# Mutating an antibody Fv against ZapA

The surface that the antibody covered on ZapA, a cell division protein from Bacteroidales, combined a largely helical face, rich in charged side chains, with neighbouring strands and a short loop. All structures and binding outcomes here were computed, and none came from an experiment.

Target sequence: MDNSQTHMADSNKLVIQLRIGSQMHTISVQRSQEEIYRKAAKLINDKLGRYAQTYPNQTIEKYMSISILDFAVQALQLEQVQNTAPFVASMEALTSEIEDTLKKEDD

Starting antibody: VH: EVQLQESGPSLVKPSQTLSLTCSVTGDSITSGEWSWIRKFPGNKLEYMGYISSSGYTYYHPSLKSRISITRDTSKNQHYLQLSSVTTEDTATYYCANGFLQYWGEGTLVTVSA VL: DIVLTQSPATLSVTPGDSVSLSCRASQSVFEALHWYQQKSHESPRLLIKYVKHSVSGIPSRFSGSGSGTDFTLSINSVETEDFGMYFCQQDFTDPITFGGGTKLEIK

Predicted complex (target, then binder):
Amino acid sequence: MDNSQTHMADSNKLVIQLRIGSQMHTISVQRSQEEIYRKAAKLINDKLGRYAQTYPNQTIEKYMSISILDFAVQALQLEQVQNTAPFVASMEALTSEIEDTLKKEDD
Amino acid sequence: EVQLQESGPSLVKPSQTLSLTCSVTGDSITSGEWSWIRKFPGNKLEYMGYISSSGYTYYHPSLKSRISITRDTSKNQHYLQLSSVTTEDTATYYCANGFLQYWGEGTLVTVSA
Amino acid sequence: DIVLTQSPATLSVTPGDSVSLSCRASQSVFEALHWYQQKSHESPRLLIKYVKHSVSGIPSRFSGSGSGTDFTLSINSVETEDFGMYFCQQDFTDPITFGGGTKLEIK
């Protein structure tokens, strides 16, 4: 009987409040994730502040939309990097085939 | 109702460590954030840092090398330590909740030889 | 750090006057700006949250306005208990910062 899993599940959840723009958000997160959620909220607010400095007199909806677009582009770029693994595997297979061919010629 | 009370020495010598306790009643310190703020002579307020529900701490960059905020959840208390104090650390020290709605009464700490 | 500049530093008035206290932020804090009163030998007291939203127990003669970088606390018909220090505070981004204060004093 594993009492540690039951205890860990109950103690690993936290309810935190994050400020994003002028809005407070109450969310439940894993204890191990609290830091990254707080850093993300800070990153969003820093971006909103920079957009407001560069393009003053816009609505907060506009600043949020631009920020969401920027983060979405970054996420797609990171996904694109992760999706190069099949290409690398194909190149490795081709390299091995070339090396086998070269060994046959040396014999 | 949430109530906060600071306690600790009112006089600290230069180069020593300032240590203060905040006792909280009416709420658990394992919920939300709990802050320290100080007010210098001349009415300048400085936010020093907080401790969160999980024990995560944030410190003002100017204090980061000298400050520590800790807690004892069984006593419902959180603590401020500020090392290597100088006369420039003379101030009234307050504890507060994370949204700075509930404040302690404040305690004057004088740093003097 | 976001600098909050309050003006005037001192405001001398007669009870019954209406007054405005200014807070200017070095960059946009959107609506994450709050006002506090501190009387002699007392702790700060939250007067107005999020620019203009009332706080329970605070007289209706206190009101706030503004957005972005320019904010105002208004006191309609100052009463004798209103004399003291007034601070603005932002929590849009870390570190949380306070303005230098306006002292409201009797003329």
């Amino acid at each position: 009987m594993d009492n540690s899993q039951t205890h860990m599940a109950d103690s690993n959840k936290l309810v935190i409040q994050l400020r994003i723009g002028s809005q407070m958000h109450t969310i439940s997160v894993q204890r191990s994730q609290e830091e990254i959620y707080r850093k993300a909220a800070k990153l969003i607010n820093d971006k909103l502040g920079r957009y407001a400095q560069t393009y003053p007199n816009q609505t907060i909806e506009k600043y949020m939309s631009i920020s969401i677009l920027d983060f979405a582009v970054q996420a797609l770029q990171l996904e694109q990097v992760q999706n190069t693994a099949p290409f690398v595997a194909s190149m490795e297979a081709l390299t091995s085939e070339i090396e086998d061919t070269l060994k046959k010629e040396d014999d | 109702e949430v109530q906060l009370q600071e306690s600790g020495p009112s006089l600290v010598k230069p180069s020593q460590t300032l240590s203060l306790t905040c006792s909280v009643t009416g709420d658990s310190i394992t919920s939300g954030e709990w802050s320290w703020i100080r007010k210098f002579p001349g009415n300048k307020l400085e936010y020093m840092g907080y401790i969160s529900s999980s024990g995560y701490t944030y410190y003002h960059p100017s204090l980061k090398s000298r400050i520590s905020i800790t807690r004892d959840t069984s006593k419902n208390q959180h603590y401020l330590q500020l090392s290597s104090v100088t006369t420039e650390d003379t101030a009234t020290y307050y504890c507060a909740n994370g949204f700075l709605q509930y404040w302690g009464e404040g305690t004057l700490v004088t740093v003097s030889a | 750090d976001i600098v909050l500049t309050q003006s005037p530093a001192t405001l001398s008035v007669t009870p019954g006057d209406s007054v405005s206290l200014s807070c200017r932020a070095s960059q946009s804090v959107f609506e994450a700006l709050h006002w506090y009163q501190q009387k002699s030998h007392e702790s700060p007291r939250l007067l107005i949250k999020y620019v203009k939203h009332s706080v329970s127990g605070i007289p209706s003669r206190f009101s706030g306005s503004g957005s972005g970088t320019d904010f105002t606390l208004s006191i309609n018909s100052v009463e004798t208990e209103d004399f003291g220090m007034y601070f603005c505070q932002q929590d849009f981004t870390d570190p949380i910062t306070f303005g230098g204060g306006t002292k409201l004093e009797i003329k």

Numbering runs sequentially along each chain. Antibody residues are marked heavy or light, and all others belong to the target.

At the start, the heavy chain met the helical residues Arg31, Glu34, Glu35 and Arg38 and the strand residues Gln17 and Met24. The light chain reached Arg19, the loop at Gly21 and Ser22, and helical positions from Lys42 to Tyr63. Each trial was compared with the reference, meaning the best design so far, initially the starting antibody.

## Trial 1: heavy tyrosine 50 to glutamine

With this CDR-H2 mutation, the target was predicted to be engaged less well than by the reference. Heavy Tyr50 had only grazed target Arg38, and the variant could not be placed reliably. So faint a contact did not explain the loss, though the ring may have supported its loop.

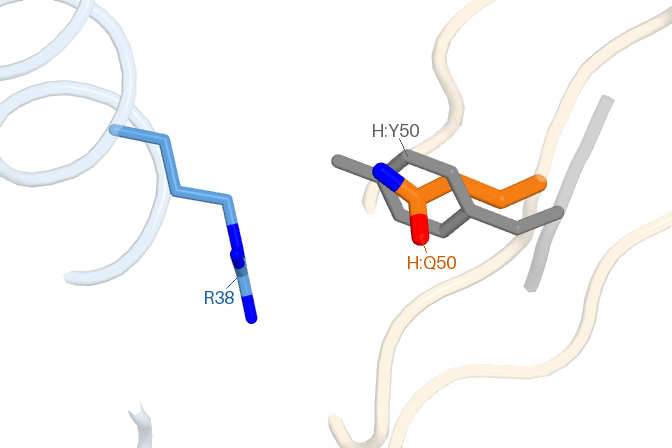
Heavy tyrosine 50 to glutamine near target Arg38, with the old side chain gray, the new one orange and target residues blue. Dashes in these pictures mark polar contacts in a single prediction; some don't hold up in repeat predictions, and the text doesn't count them.

## Trial 2: heavy phenylalanine 99 to threonine

This CDR-H3 variant was classed as preserving predicted affinity. Heavy Phe99 had rested against target Gln17 and Met24, whereas threonine made no lasting contact. That packing apparently contributed little.

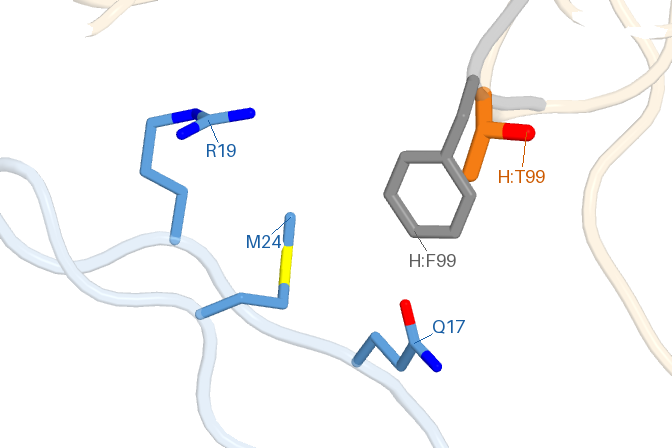
Heavy phenylalanine 99 to threonine, with target Gln17, Arg19 and Met24.

## Trial 3: heavy phenylalanine 99 to leucine

Leucine here amounted to a neutral mutation for modelled binding. It only brushed target Gln17 and Met24, while heavy Tyr50 settled against Arg38. The ring again seemed dispensable, but with no gain from replacing it, heavy Phe99 stayed.

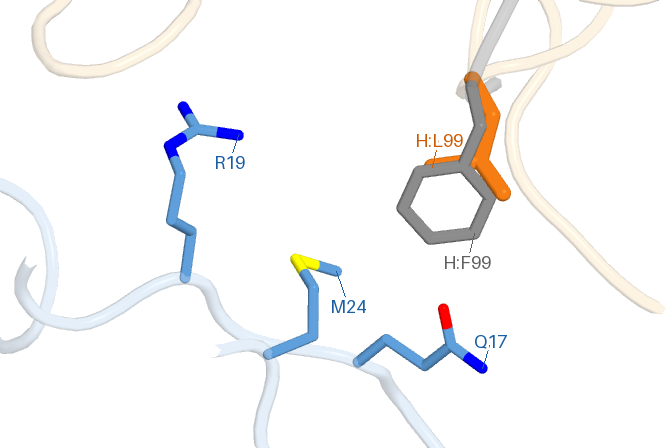
Heavy phenylalanine 99 to leucine, with target Gln17, Arg19 and Met24.

## Trial 4: heavy tyrosine 56 to threonine and light alanine 32 to leucine

If both were adopted, the target was expected to be held far more weakly. Heavy Tyr56 in CDR-H2 had lain against target Glu35 and Arg38, and light Ala32 in CDR-L1 had skimmed Ser22. No dependable binding arrangement emerged, and the effects of removing a ring and adding bulk could not be separated.

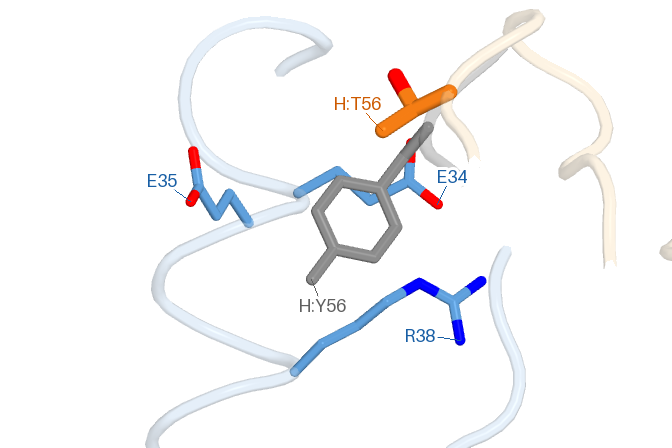
Heavy tyrosine 56 to threonine, laid onto the earlier design's pose, with target Glu34, Glu35 and Arg38.

## Trial 5: light glutamate 31 to asparagine

This CDR-L1 mutation seemed to leave predicted affinity intact. A backbone hydrogen bond between light Glu31 and target Ser22 gave way to a marginal contact, suggesting that neither the bond nor the charge was essential.

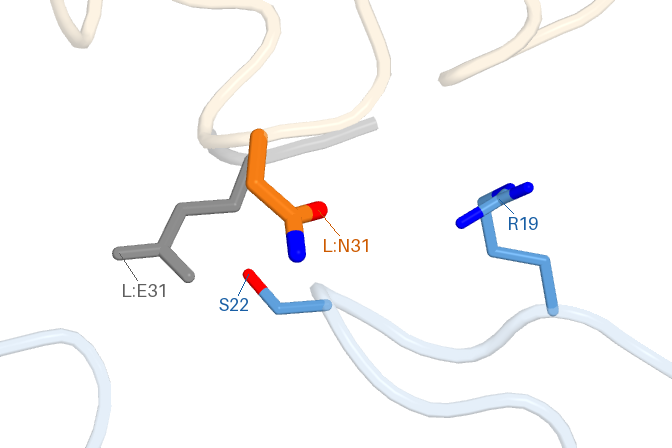
Light glutamate 31 to asparagine, with target Arg19 and Ser22.

## Trial 6: light alanine 32 to tyrosine

With tyrosine here, the modelled antibody engaged the target less well than the reference did. Alanine had sat just within reach of target Ser22, and the variant's placement was uncertain. A large ring may have crowded the target's loop.

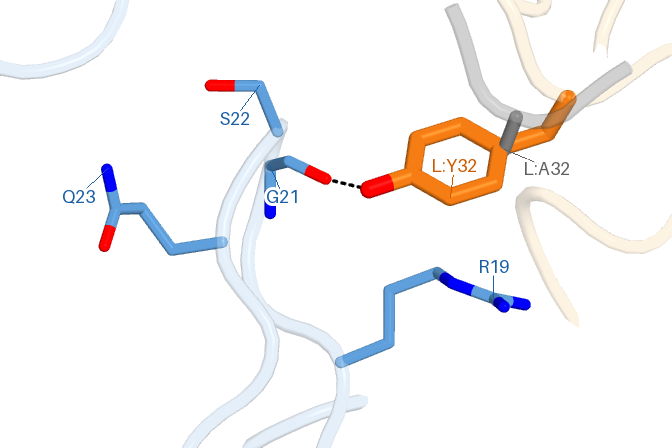
Light alanine 32 to tyrosine, with target Arg19, Gly21, Ser22 and Gln23.

## Trial 7: heavy tyrosine 56 to glutamate

This variant was classed as sharply lowering predicted affinity, and no trustworthy complex was obtained. Glutamate might have paired with target Arg38, but it removed the flat ring covering Glu35 and Arg38 and put negative charge near Glu34 and Glu35. Both changes plausibly hurt.

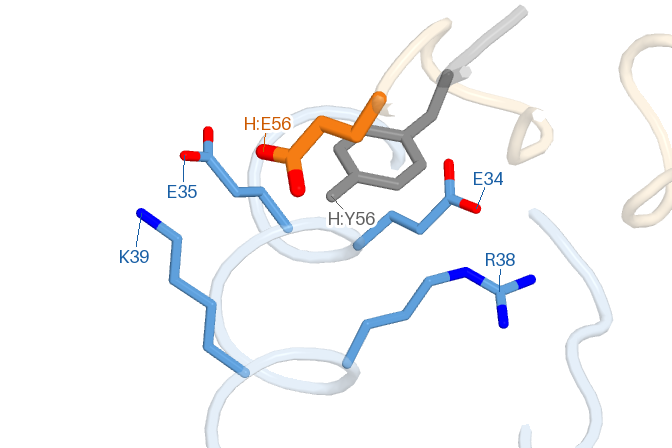
Heavy tyrosine 56 to glutamate, with target Glu34, Glu35, Arg38 and Lys39.

## Trial 8: heavy tyrosine 56 to glutamine and heavy phenylalanine 99 to arginine

This pair was a large downgrade to computed binding. It removed the rings facing target Glu35 and Arg38 and target Gln17 and Met24, and left the binding geometry unresolved. Earlier trials made heavy position 56 the likelier cause, but neither substitution was tested alone.

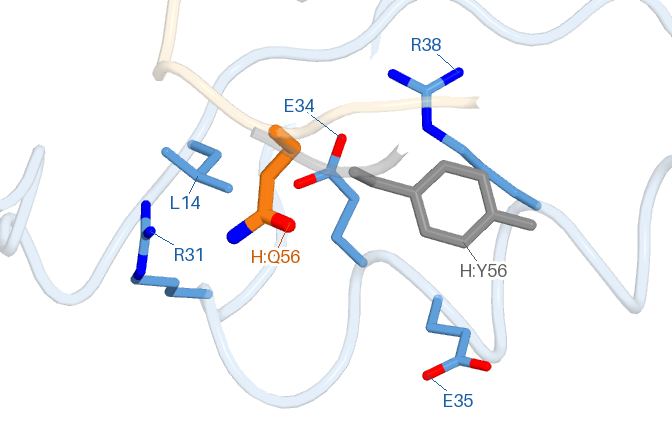
Heavy tyrosine 56 to glutamine, with target Leu14, Arg31, Glu34, Glu35 and Arg38.

## Trial 9: heavy serine 52 to threonine and heavy tyrosine 58 to glutamate

With these CDR-H2 mutations adopted, the target was expected to be held more tightly. Heavy Thr52 kept serine's hydrogen bond to target Glu34 and, with its extra methyl group, also nestled against Glu34 and Arg38. Heavy Glu58, like the tyrosine before it, scarcely reached Lys42, although its charge was complementary. Light Thr93 lost its hydrogen bond to Asp46. Neither mutation could be credited alone, and both entered the new reference.

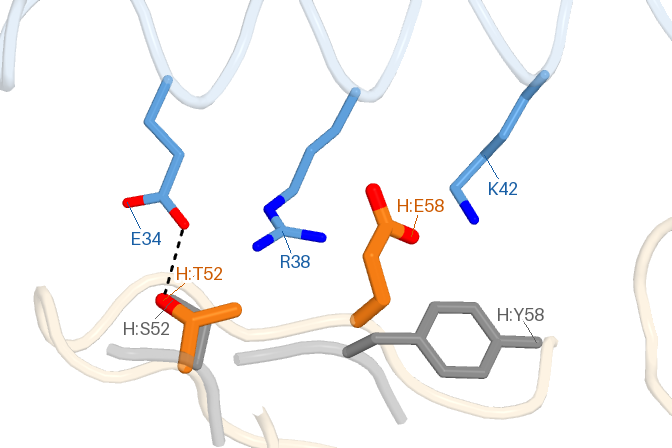
Heavy serine 52 to threonine and heavy tyrosine 58 to glutamate, with target Glu34, Arg38 and Lys42.

## Trial 10: heavy tyrosine 56 to asparagine

Asparagine seemed to diminish predicted affinity. It only skirted target Glu34 and Glu35, losing the ring's packing against Glu35 and Arg38. A new backbone hydrogen bond between heavy Ser54 and Glu34, and packing of light Tyr50 against Met24, did not compensate. Since even an uncharged replacement fell short, the ring itself probably mattered.

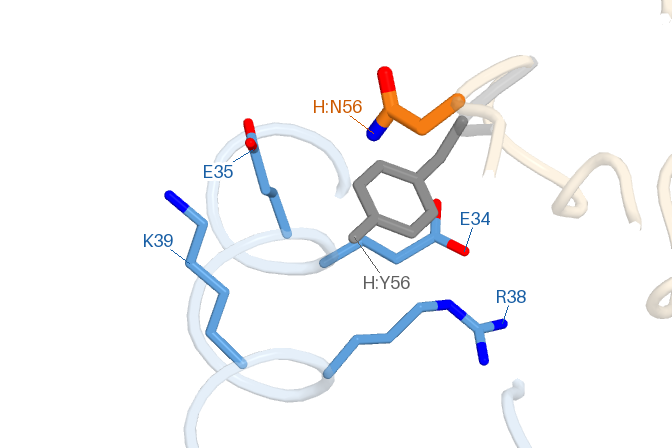
Heavy tyrosine 56 to asparagine, with target Glu34, Glu35, Arg38 and Lys39.

## Trial 11: heavy serine 54 to leucine

With this CDR-H2 mutation, predicted engagement was far poorer than for the reference. Heavy Ser54 had sat against target Arg31 and hydrogen-bonded to Glu34, and the variant found no convincing fit. Leucine lacks the hydroxyl and was probably too bulky and nonpolar for this charged spot.

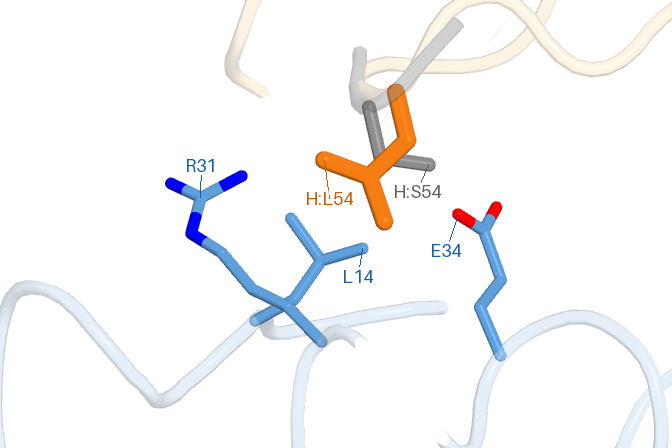
Heavy serine 54 to leucine, with target Leu14, Arg31 and Glu34.

## Trial 12: light glutamate 31 to threonine

This variant counted as affinity-preserving in the predictions. Threonine kept the backbone hydrogen bond to target Ser22 and added side-chain bonding to it, while light Tyr50 lost a hydrogen bond to Arg19. The position again appeared tolerant, and glutamate stayed.

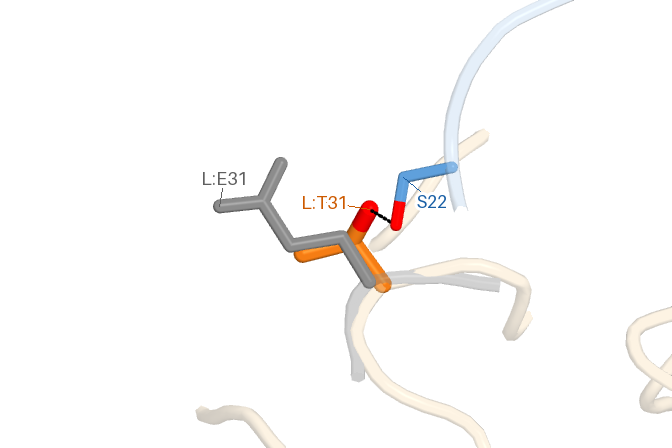
Light glutamate 31 to threonine, with target Ser22.

## Trial 13: light glutamine 27 to glutamate

This CDR-L1 mutation was neutral for modelled binding. Both side chains lay at the fringe of target Gln53, an uncharged residue that offered no salt bridge. The reference was unchanged.

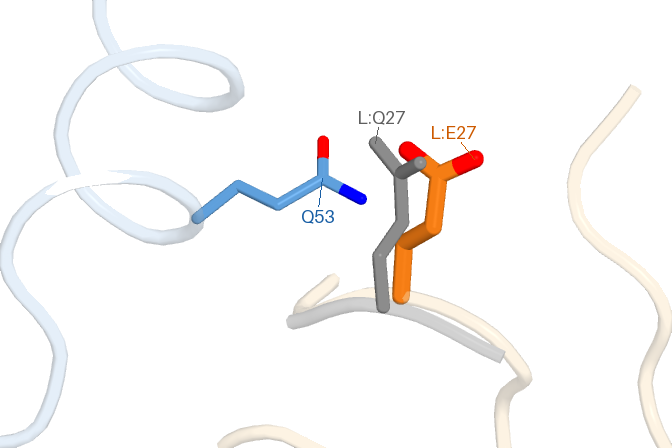
Light glutamine 27 to glutamate, with target Gln53.

## Trial 14: light serine 28 to glycine

Were glycine adopted here, the target was expected to be held more weakly. Light Ser28 had made only glancing contact with target Ala52, too little to explain the loss, and the variant's position was unclear. Glycine may have loosened CDR-L1, which presented light Phe30 to a hydrophobic patch on the target.

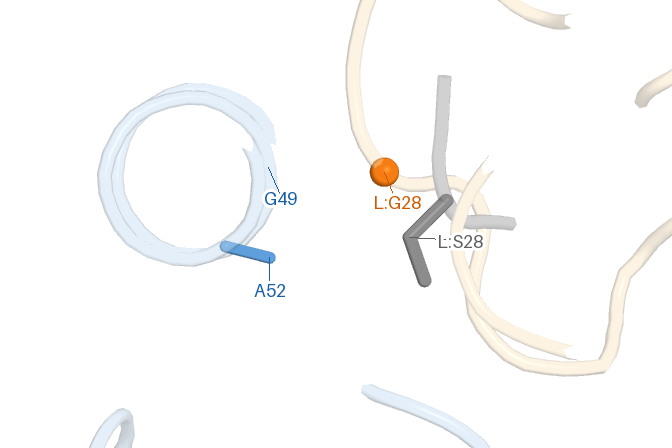
Light serine 28 to glycine, with target Gly49 and Ala52.

## Trial 15: light threonine 93 to arginine

This CDR-L3 mutation appeared to enhance predicted affinity. Threonine had by now almost lost touch with target Asp46. The longer arginine formed a salt bridge with it and lay along Asn45 and Asp46, which seemingly outweighed the like charge of nearby Arg50. It was carried into the reference.

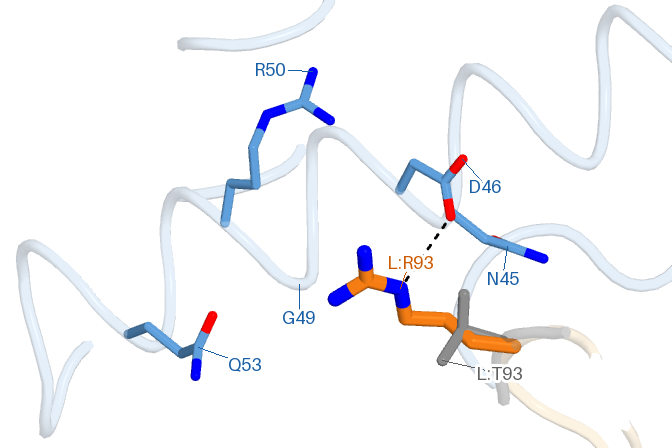
Light threonine 93 to arginine, with target Asn45, Asp46, Gly49, Arg50 and Gln53.

## Trial 16: light tyrosine 50 to glutamate

With this CDR-L2 mutation, the target was predicted to be engaged far better than by the reference. Tyrosine had leaned on target Arg19, and glutamate kept that packing while adding a salt bridge, the likely source of the gain. Light Phe30 and light Glu31 closed against Ser22, though light Asp91 stopped packing against Arg19. This variant became the reference.

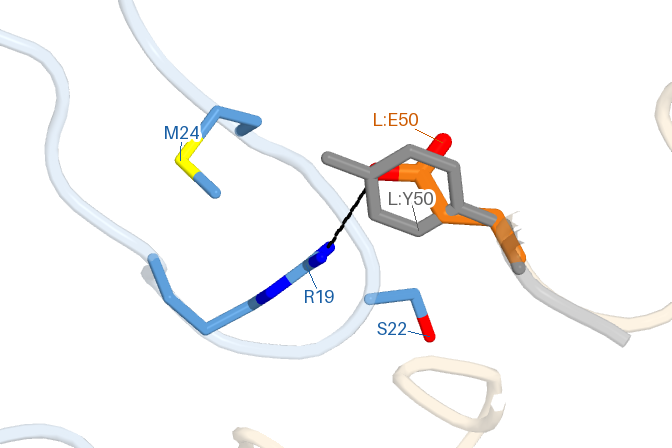
Light tyrosine 50 to glutamate, with target Arg19, Ser22 and Met24.

## Trial 17: light alanine 32 to serine

This variant was classed as lowering predicted affinity. In the reference, light Ala32 now pressed against target Arg19, whereas serine hydrogen-bonded to the backbone of Gly21. Light Asp91 regained its packing against Arg19, but light Phe30 and light Glu31 lost theirs against Ser22. As with the larger replacements, departing from alanine may have disturbed a snug fit.

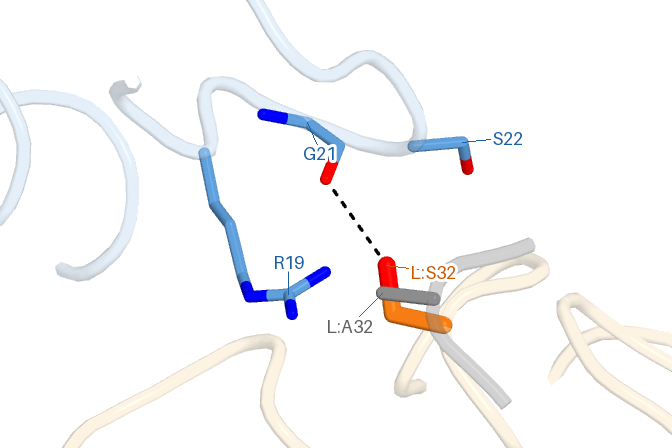
Light alanine 32 to serine, with target Arg19, Gly21 and Ser22.

## The resulting design

The best design came from trial 16 and was predicted to bind far better than the starting antibody. It carried heavy Thr52, heavy Glu58, light Glu50 and light Arg93. In its confidently modelled interface, heavy Glu58 had also formed a salt bridge with target Lys42.

Final antibody: VH: EVQLQESGPSLVKPSQTLSLTCSVTGDSITSGEWSWIRKFPGNKLEYMGYITSSGYTEYHPSLKSRISITRDTSKNQHYLQLSSVTTEDTATYYCANGFLQYWGEGTLVTVSA VL: DIVLTQSPATLSVTPGDSVSLSCRASQSVFEALHWYQQKSHESPRLLIKEVKHSVSGIPSRFSGSGSGTDFTLSINSVETEDFGMYFCQQDFRDPITFGGGTKLEIK

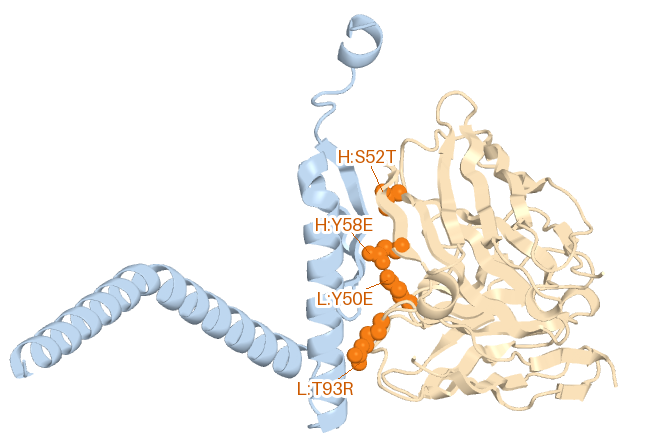
The final complex, with the target pale blue, the antibody pale orange and side chains differing from the start as orange spheres.

## What the predictions favored

The predictions favored well-placed opposite charges: light Glu50 beside light Asp91 at target Arg19, and light Arg93 at Asp46. The best design also paired heavy Glu33 with Arg38, and both heavy Glu58 and light Asp94 with Lys42.

Around target Glu34, Glu35 and Arg38, they favored small hydroxyl side chains at heavy 52 and 54 and tyrosine at heavy 56. Light Phe30 covered Leu48, Ile60 and Tyr63, and light Phe92 lay against Gly21, Asn45, Leu48 and Gly49, though neither ring was varied. Heavy 99, light 27 and light 31 tolerated the single substitutions tried.

The predictions argued against trading heavy Tyr56 or heavy Tyr50 for smaller polar residues, adding hydrophobic bulk at heavy 54, placing glycine at light 28, or making light Ala32 larger or more polar.